Q: The target is a diguanylate cyclase from an unclassified Pseudoalteromonas, possibly just one domain of it.

Target sequence: MKCEIKRCARNKEPISLIMCDIDFFKRYNDNYGHQKGDEVLISVAKSLHKLCKRTGDLTARYGGEEFAIILSATDAEHCFIFTNLIQEKIAELAIEHKHSSVSEKLTLSVGFHSIIPNTKTKPEDLINKADKALYNAKRTGRNKISEFPSH

Starting minibinder: MKEELKEEIKKLRREIFAVMLEIAMDPNNPEKMKKLKKLVEIFDFINEKVAKSDDVDYKEHIEKYKELLKILKEVKNQ

Predicted complex (target, then binder):
Amino acid sequence: MKCEIKRCARNKEPISLIMCDIDFFKRYNDNYGHQKGDEVLISVAKSLHKLCKRTGDLTARYGGEEFAIILSATDAEHCFIFTNLIQEKIAELAIEHKHSSVSEKLTLSVGFHSIIPNTKTKPEDLINKADKALYNAKRTGRNKISEFPSH
Amino acid sequence: MKEELKEEIKKLRREIFAVMLEIAMDPNNPEKMKKLKKLVEIFDFINEKVAKSDDVDYKEHIEKYKELLKILKEVKNQ
């Protein structure tokens, strides 16, 4: 009884994980300096944080130039809309990046995956799949959004 | 450069994020989410320091990640 109640409660809502990477950020630092690179990281982090308004929304700096966003109660369709808002907000920053191979401005590559978790769900599997989607966005041209499974 | 220390940092970051994600998968606990959001600020700070560090500081950063992971596991279990 208690195990089934907990399992049902855990299975009610979808969750989405978004992984972002700043395109050609090493080149940015190499050509504009690390102080400017740090300002970029702060600006990107602030933009992502402003988009995360709900209690169940969370933005984390996952690595040096990688960001992760957790969206509770969010399925793949709504997550895709959110990833487009990310791209719009980053474009609004209009940060010059003359050394990028994909734009005159700083861009992100974005990967995401959405699941309905249950008692058997492994967080690592959601992370792995969102990472694979991000890798696909980078491999297929950068400055784009990819959903797992990627085509 | 200490490649073993860099690999341990990558493993710790991934493990920390997995626990964060596990907490977020329980959407009916706003107090856990409030605590989580504060702990993410600490995670972001450590990650910023690691990104700027020479190899000398990696052991200190590893200890900070381990402490954060311990705290996150306590929050998960509340």
């Amino acid at each position: 009884m208690k195990c089934e109640i907990k399992r049902c409660a855990r299975n009610k809502e979808p969750i989405s994980l978004i992984m972002c990477d700043i395109d050609f950020f090493k080149r940015y630092n190499d050509n504009y300096g690390h102080q400017k690179g740090d300002e970029v990281l702060i600006s990107v982090a602030k933009s992502l944080h402003k988009l995360c308004k709900r209690t169940g929304d969370l933005t984390a700096r996952y690595g040096g130039e990688e960001f992760a966003i957790i969206l509770s109660a969010t399925d793949a369709e709504h997550c895709f809309i959110f990833t487009n808002l990310i791209q719009e907000k980053i474009a609004e920053l209009a940060i010059e990046h003359k050394h990028s191979s994909v734009s005159e401005k700083l861009t992100l590559s974005v990967g995401f995956h959405s699941i309905i978790p249950n008692t058997k769900t492994k967080p690592e599997d959601l992370i792995n799949k969102a990472d694979k989607a991000l890798y696909n966005a980078k491999r297929t041209g950068r400055n784009k959004i990819s959903e797992f499974p990627s085509h | 450069m200490k490649e073993e220390l860099k690999e341990e940092i990558k493993k710790l970051r991934r493990e920390i994020f997995a626990v964060m994600l596990e907490i977020a998968m329980d959407p009916n606990n706003p107090e856990k989410m409030k605590k989580l959001k504060k702990l993410v600020e600490i995670f972001d700070f450590i990650n910023e320091k690691v990104a700027k560090s020479d190899d000398v500081d990696y052991k200190e950063h590893i200890e900070k990640y381990k402490e954060l992971l311990k705290i996150l596991k306590e929050v998960k279990n509340q």

A: Every structure and binding outcome here is a computed prediction, and nothing has been measured.

Q: The first variant makes Leu21Tyr and Ala24Glu in the binder's first helix. Leu21 packs against the target's Ile70, Pro123, Leu126 and Ile127, while Ala24 grazes its Ile15, Ile70 and Ser72. What happens?

A: Predicted affinity decreases sharply, and no reliable pose emerges. Both replacements put larger, more polar side chains against a mostly hydrophobic surface, so either could be responsible.

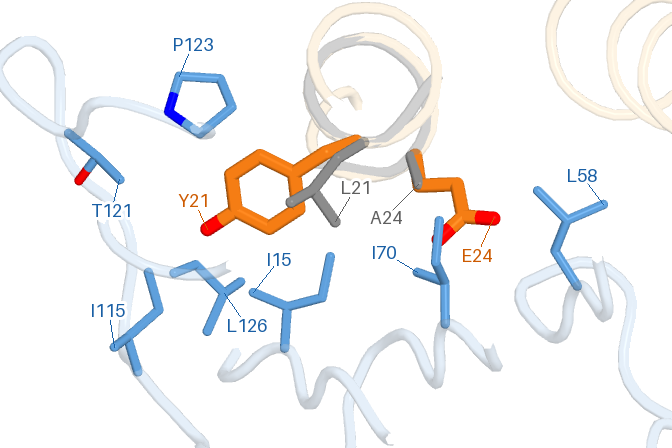
Leu21Tyr and Ala24Glu are overlaid on the baseline pose near target Ile15, Ile70, Pro123 and Leu126, with old side chains gray, new ones orange and target residues blue. These views use one predicted model apiece and draw its polar contacts as dashes; the description keeps to bonds found in a majority of the models.

Q: What about Pro30Met and Leu36Phe in the second helix? Pro30 brushes the target's Thr55, and Leu36 rests on its Leu58.

A: This is a much poorer predicted binder. Met30 finds no lasting contact, and although Phe36 still meets Leu58, binder Val40 loses target Ala60. The bulkier ring may push the helix away, though removing the proline could also matter.

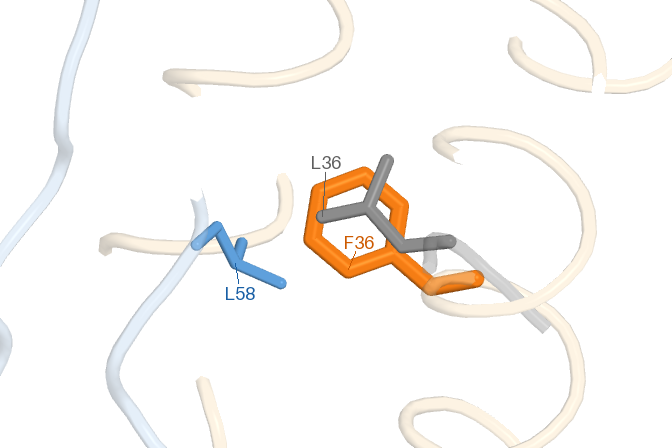
Leu36Phe is shown beside target Leu58.

Q: How do Phe43Lys and Lys52His fare? Phe43 packs on the target's Ala60, and Lys52, in a loop, hardly reaches its Asp38.

A: Predicted binding is far weaker, with no dependable placement of the binder. Trading a nonpolar contact for a charge is the likelier cause, but the replacements are not separated.

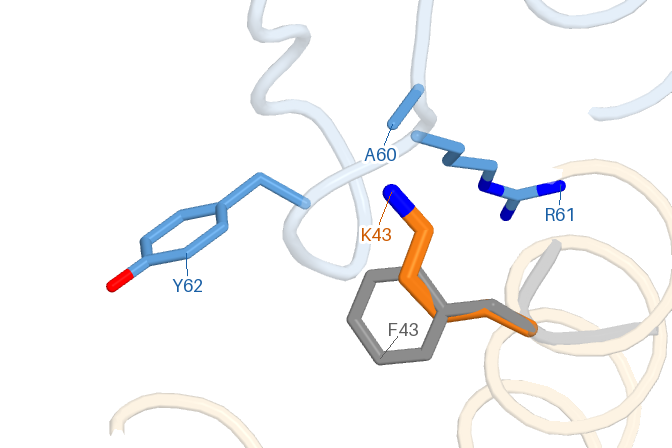
Phe43Lys is overlaid on the baseline pose by target Ala60, Arg61 and Tyr62.

Q: Next are Arg13Val and Met25Val, in the first helix. Arg13 skims the target's Tyr62 and Gly63, while Met25 lies against its Ile15, Pro117, Thr121 and Pro123.

A: Predicted affinity decreases. Val13 packs on Tyr62, but Val25 keeps only Ile15. A short, branched side chain probably cannot span the patch that methionine covers.

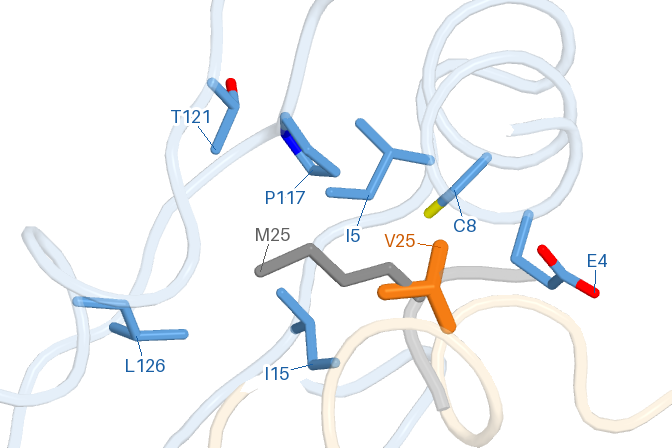
Met25Val appears with target residues including Ile15, Pro117 and Thr121.

Q: And Leu21Phe with Glu48Asp? Leu21 sits in the hydrophobic patch around target Ile70, and Glu48, on the second helix, just reaches target Arg61.

A: The variant is a far poorer predicted binder. Phe21 picks up the target's Ile15 and Leu17 but drops Ile127, and Asp48 forms a salt bridge with Arg61. Meanwhile, binder Met25 loses target Ile15 and Pro117, and binder Asp44 loses target Ala60. The ring may gain its contacts by displacing its neighbors.

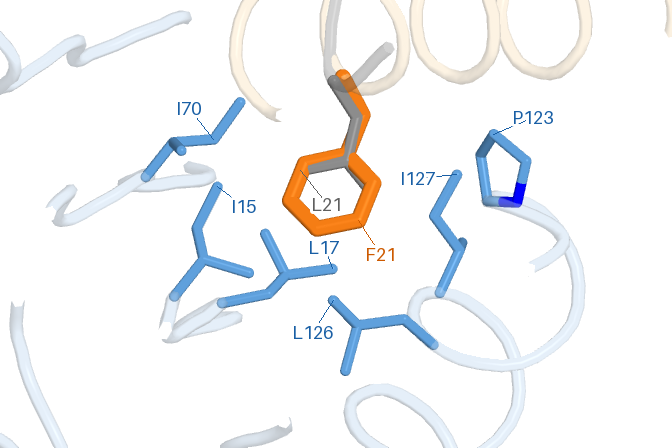
Leu21Phe is shown among target Ile15, Leu17, Ile70, Pro123, Leu126 and Ile127.

Q: What follows from Arg13Gln and Asp44Ile? Arg13 lightly touches target Tyr62 and Gly63. Asp44, in the second helix, packs on target Ala60 and hydrogen-bonds to the backbone of Arg61.

A: Predicted binding becomes much weaker. Gln13 makes only glancing contacts, and Ile44 moves to target His49, to which binder Glu41 now hydrogen-bonds. Binder Arg14 loses its links to target Asn128 and Asp131. Isoleucine's side chain cannot hydrogen-bond, which may let the binder slide.

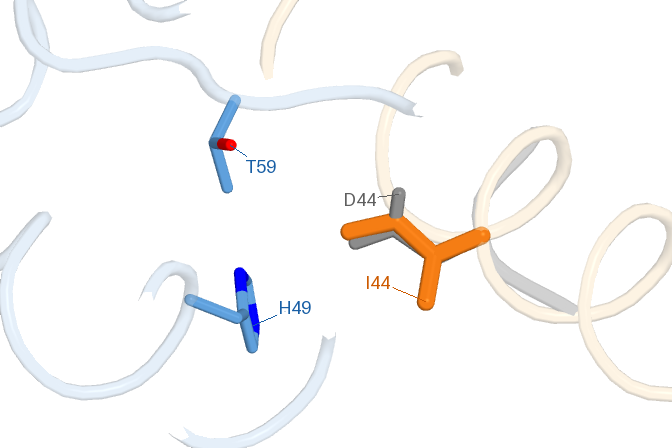
Asp44Ile is shown near target His49 and Thr59, with the old binder overlaid on the new pose.

Q: Suppose the binder takes Ala24Gly and Met25Ser. Ala24 lies at the edge of target Ser72, and Met25 covers the patch from target Ile15 to Pro123.

A: Predicted affinity decreases steeply. The Gly24 backbone hydrogen-bonds to Ser72, but Ser25 merely grazes Ile15. As with valine, shortening position 25 seems to give up useful packing, and glycine may also loosen the helix.

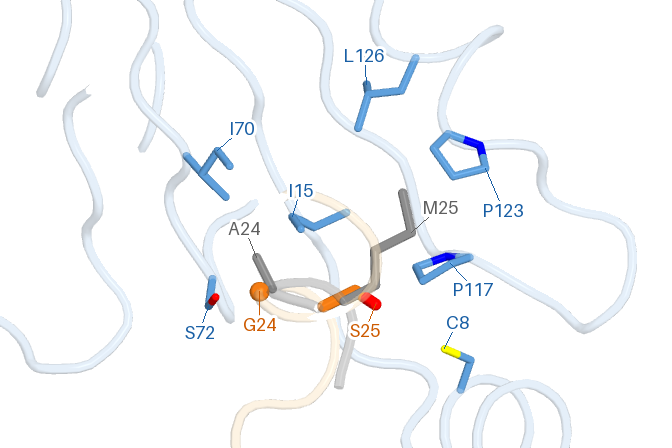
Met25Ser and Ala24Gly appear near target Ile15, Ser72, Pro117 and Pro123.

Q: What of Phe17Lys and Glu48Ala? Phe17, on the first helix, nestles among the target's Leu17, Tyr62, Ala68, Ile70 and Ile127. Glu48 has only its faint contact with target Arg61.

A: The result is a much poorer predicted binder without a trustworthy pose. Burying a lysine's charge in that hydrophobic pocket is the likely cost.

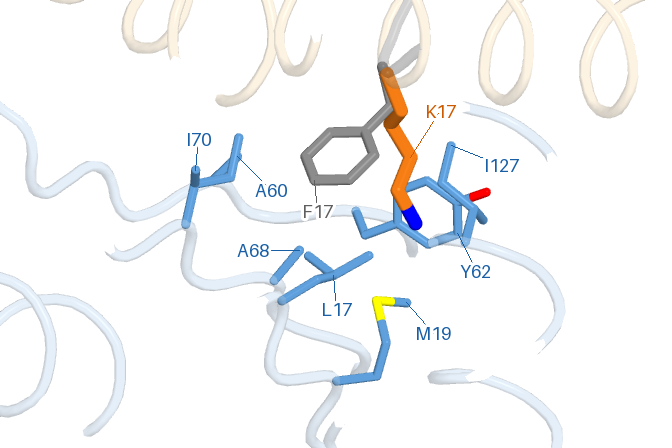
Phe17Lys is overlaid on the baseline pose among target Leu17, Tyr62, Ala68, Ile70 and Ile127.

Q: Now Leu21Tyr comes with Lys37Gln. Leu21 fills the patch by target Ile70. Lys37, in the second helix, hydrogen-bonds to the backbone of target Arg54, Thr55 and Asp57, and packs on Thr55 and Leu58.

A: Predicted binding is far weaker, and the pose is again uncertain. Every aromatic replacement at 21 has accompanied a large drop, suggesting limited room, though losing the lysine's charge may contribute.

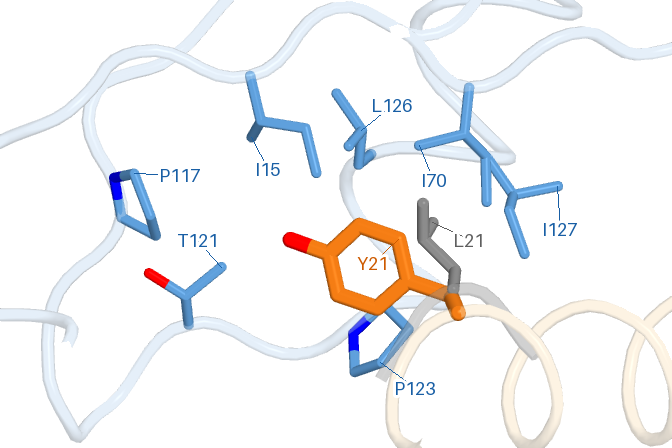
Leu21Tyr is shown with target residues including Ile70, Pro123, Leu126 and Ile127.

Q: How about Phe43Asp and Asp44Ala? Both old residues pack on target Ala60, and Asp44 also bonds to the Arg61 backbone.

A: There is a large decrease in predicted affinity. Asp43 scarcely meets Ala60, and Ala44 has no stable contact. Binder Val40 also leaves Ala60, and binder Arg14 loses its salt bridge to target Asp131. Removing both the ring and the hydrogen bond probably unseats the second helix.

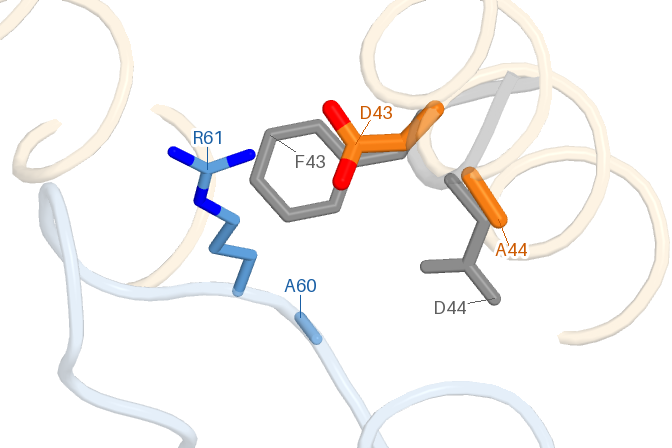
Asp44Ala and Phe43Asp are shown by target Ala60 and Arg61, with the old binder overlaid on the new pose.

Q: What about Glu48Ala with Lys76Asn? Glu48 brushes target Arg61, and Lys76, on the third helix, makes no regular contact with the target.

A: Predicted affinity increases, and this variant becomes the baseline, carrying both replacements forward. Ala48 still only brushes Arg61, and Asn76 stays off the interface, so the contacts do not explain the gain. It does suggest that lysine at 17 was the trouble when Glu48Ala appeared earlier.

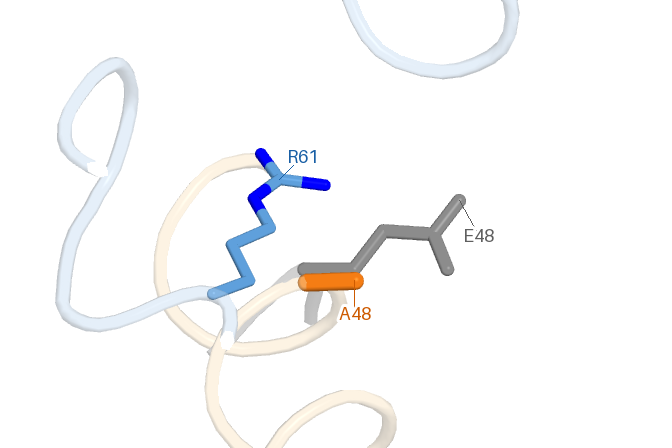
Glu48Ala is shown beside target Arg61.

Q: Next come Leu21Val and Gln78Lys. Leu21 touches target Ile70, Pro123, Leu126 and Ile127, while Gln78, at the binder's end, has no consistent partner.

A: Predicted binding is about the same, so the baseline stays. Lys78 remains free. Val21 gives up Leu126, but binder Met25 now reaches it, and binder Arg14 packs on Ile127. Neighbors can apparently compensate for a smaller aliphatic residue here.

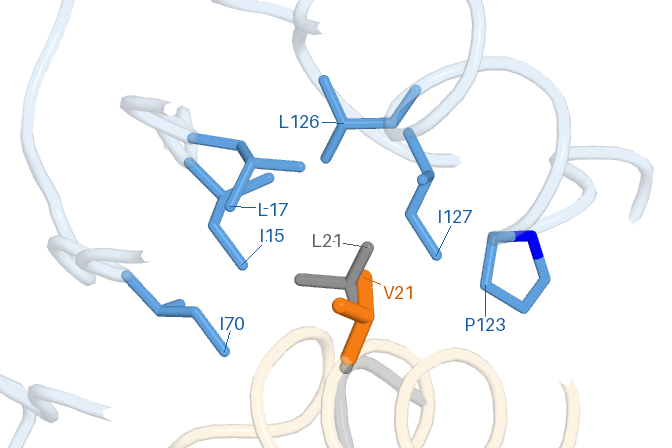
Leu21Val appears among target residues including Ile70, Pro123, Leu126 and Ile127.

Q: And Arg13Asp with Lys32Tyr? Arg13 grazes target Tyr62, and Lys32, on the second helix, has no settled target contact.

A: That makes a far poorer predicted binder. Tyr32 stays unengaged, while Asp13 packs on Tyr62 and hydrogen-bonds to the target's Gly63 backbone. However, binder Asp44 loses its packing on target Ala60 and Arg61, and binder Asn47 loses its bond to the Arg61 backbone. The new contacts may come at the second helix's expense.

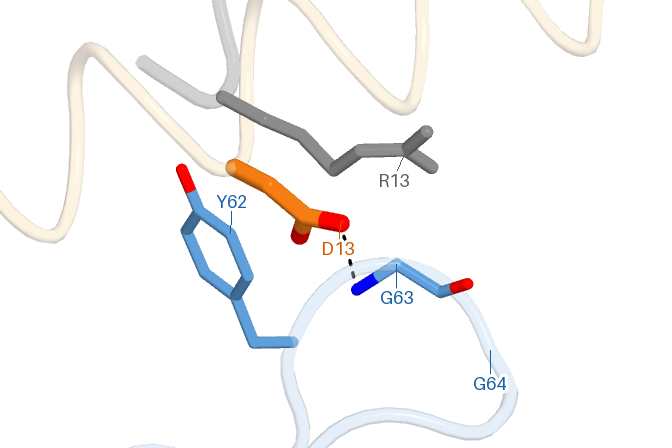
Arg13Asp is shown near target Tyr62, Gly63 and Gly64.

Q: What happens with Met33Val and Lys37Arg? Met33, in the second helix, packs on target Thr55 and Gly56, and Lys37 bonds to the backbone of that same loop.

A: Predicted binding is weaker. Arg37 keeps the backbone bonds and adds packing on target Leu58, whereas Val33 loses Gly56. The shorter reach at 33 may be the cost, although arginine could also fit less well.

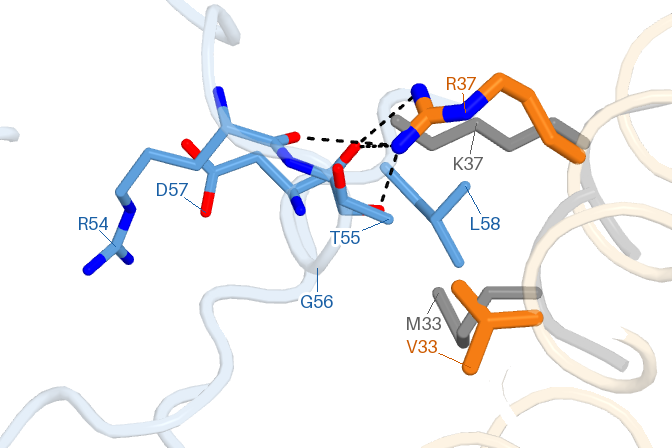
Lys37Arg and Met33Val are shown along the target stretch from Arg54 to Leu58.

Q: How do Ala18Glu and Lys37Glu do? Ala18, on the first helix, lightly touches target Pro123, Glu124 and Ile127. Lys37 bonds to the backbone of target Arg54, Thr55 and Asp57.

A: Predicted affinity decreases. Glu18 packs more fully but brings its negative charge close to Glu124. Glu37 rests on target Leu58 and loses the backbone bonds, presumably because a carboxylate cannot donate to carbonyl oxygens. Either effect could hurt.

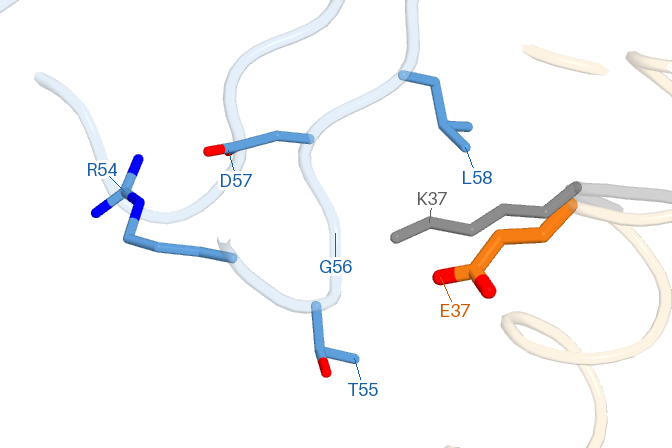
Lys37Glu appears beside target Arg54, Thr55, Gly56, Asp57 and Leu58.

Q: What about Phe17Leu and Glu22Leu, both in the first helix? Phe17 occupies the pocket of target Leu17, Tyr62, Ala68, Ile70 and Ile127, and Glu22 lies on target Pro123.

A: This is a better predicted binder, and both replacements enter the baseline. The binder's Leu17 retains the pocket contacts except Ile70, and Leu22 stays on Pro123. Binder Arg13 now packs on Tyr62 and hydrogen-bonds to its backbone, while binder Ala18 settles onto Pro123. A smaller hydrophobe may seat the helix more closely, and leucine may suit proline's nonpolar ring, but neither replacement can take sole credit.

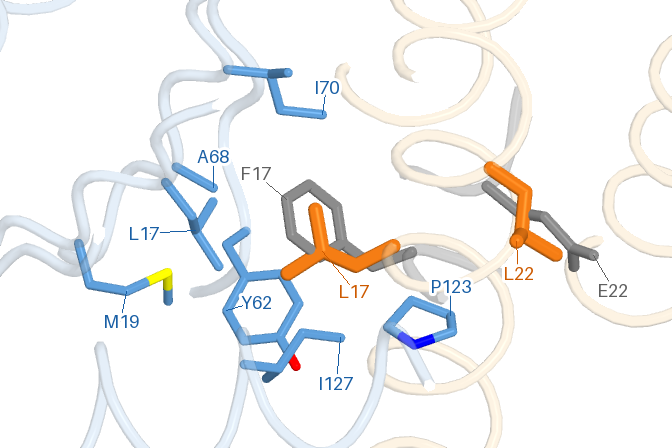
Phe17Leu and Glu22Leu are shown with target residues including Leu17, Tyr62, Ala68, Pro123 and Ile127.

Q: And Arg13Lys with Asn28Lys? Arg13 packs on target Tyr62 and bonds to its backbone, while Asn28, in a loop, makes no sustained contact.

A: Predicted affinity is essentially unchanged, and the baseline stands. Lys13 reproduces arginine's contacts, and Lys28 stays clear of the target. Either long, positive side chain seems to serve at 13.

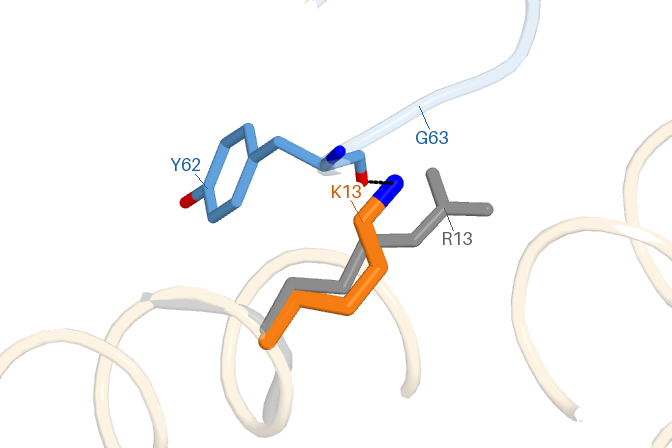
Arg13Lys is shown by target Tyr62 and Gly63.

Q: Which design is best overall?

A: It carries Phe17Leu, Glu22Leu, Glu48Ala and Lys76Asn. Its predicted binding is far stronger than the starting design's, and its interface is modelled with confidence.

Final sequence: MKEELKEEIKKLRREILAVMLLIAMDPNNPEKMKKLKKLVEIFDFINAKVAKSDDVDYKEHIEKYKELLKILKEVNNQ

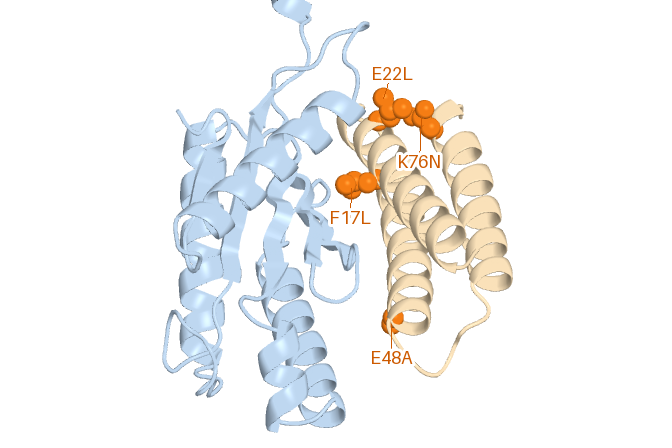
The final complex has the target in pale blue and the binder in pale orange, with side chains that differ from the start as orange spheres.

Q: What does this target want from a binder?

A: On the first helix, the predictions favor nonpolar side chains over the target's hydrophobic face: leucine at 17, leucine or valine at 21, leucine at 22 and a long methionine at 25. At the edges, they favor arginine or lysine at 13 by target Tyr62, a small alanine at 18, and Arg14 paired with target Asn128 and Asp131.

On the second helix, they favor keeping Met33, Leu36, Val40 and Phe43 along the target stretch from Thr55 to Tyr62. Hydrogen bonds to the target backbone complete the interface, from Lys37 at the Arg54 to Asp57 loop and from Asp44 and Asn47 at Arg61.

Since replacements come in pairs, individual blame remains an inference. Still, the predictions argue against aromatic rings at 21 or 36, charges at 17 or 43, shorter residues at 25 or 33, acids at 13, 18 or 37, and nonpolar residues at 44. They also disfavor gaining a contact at the price of dislodging those already in place.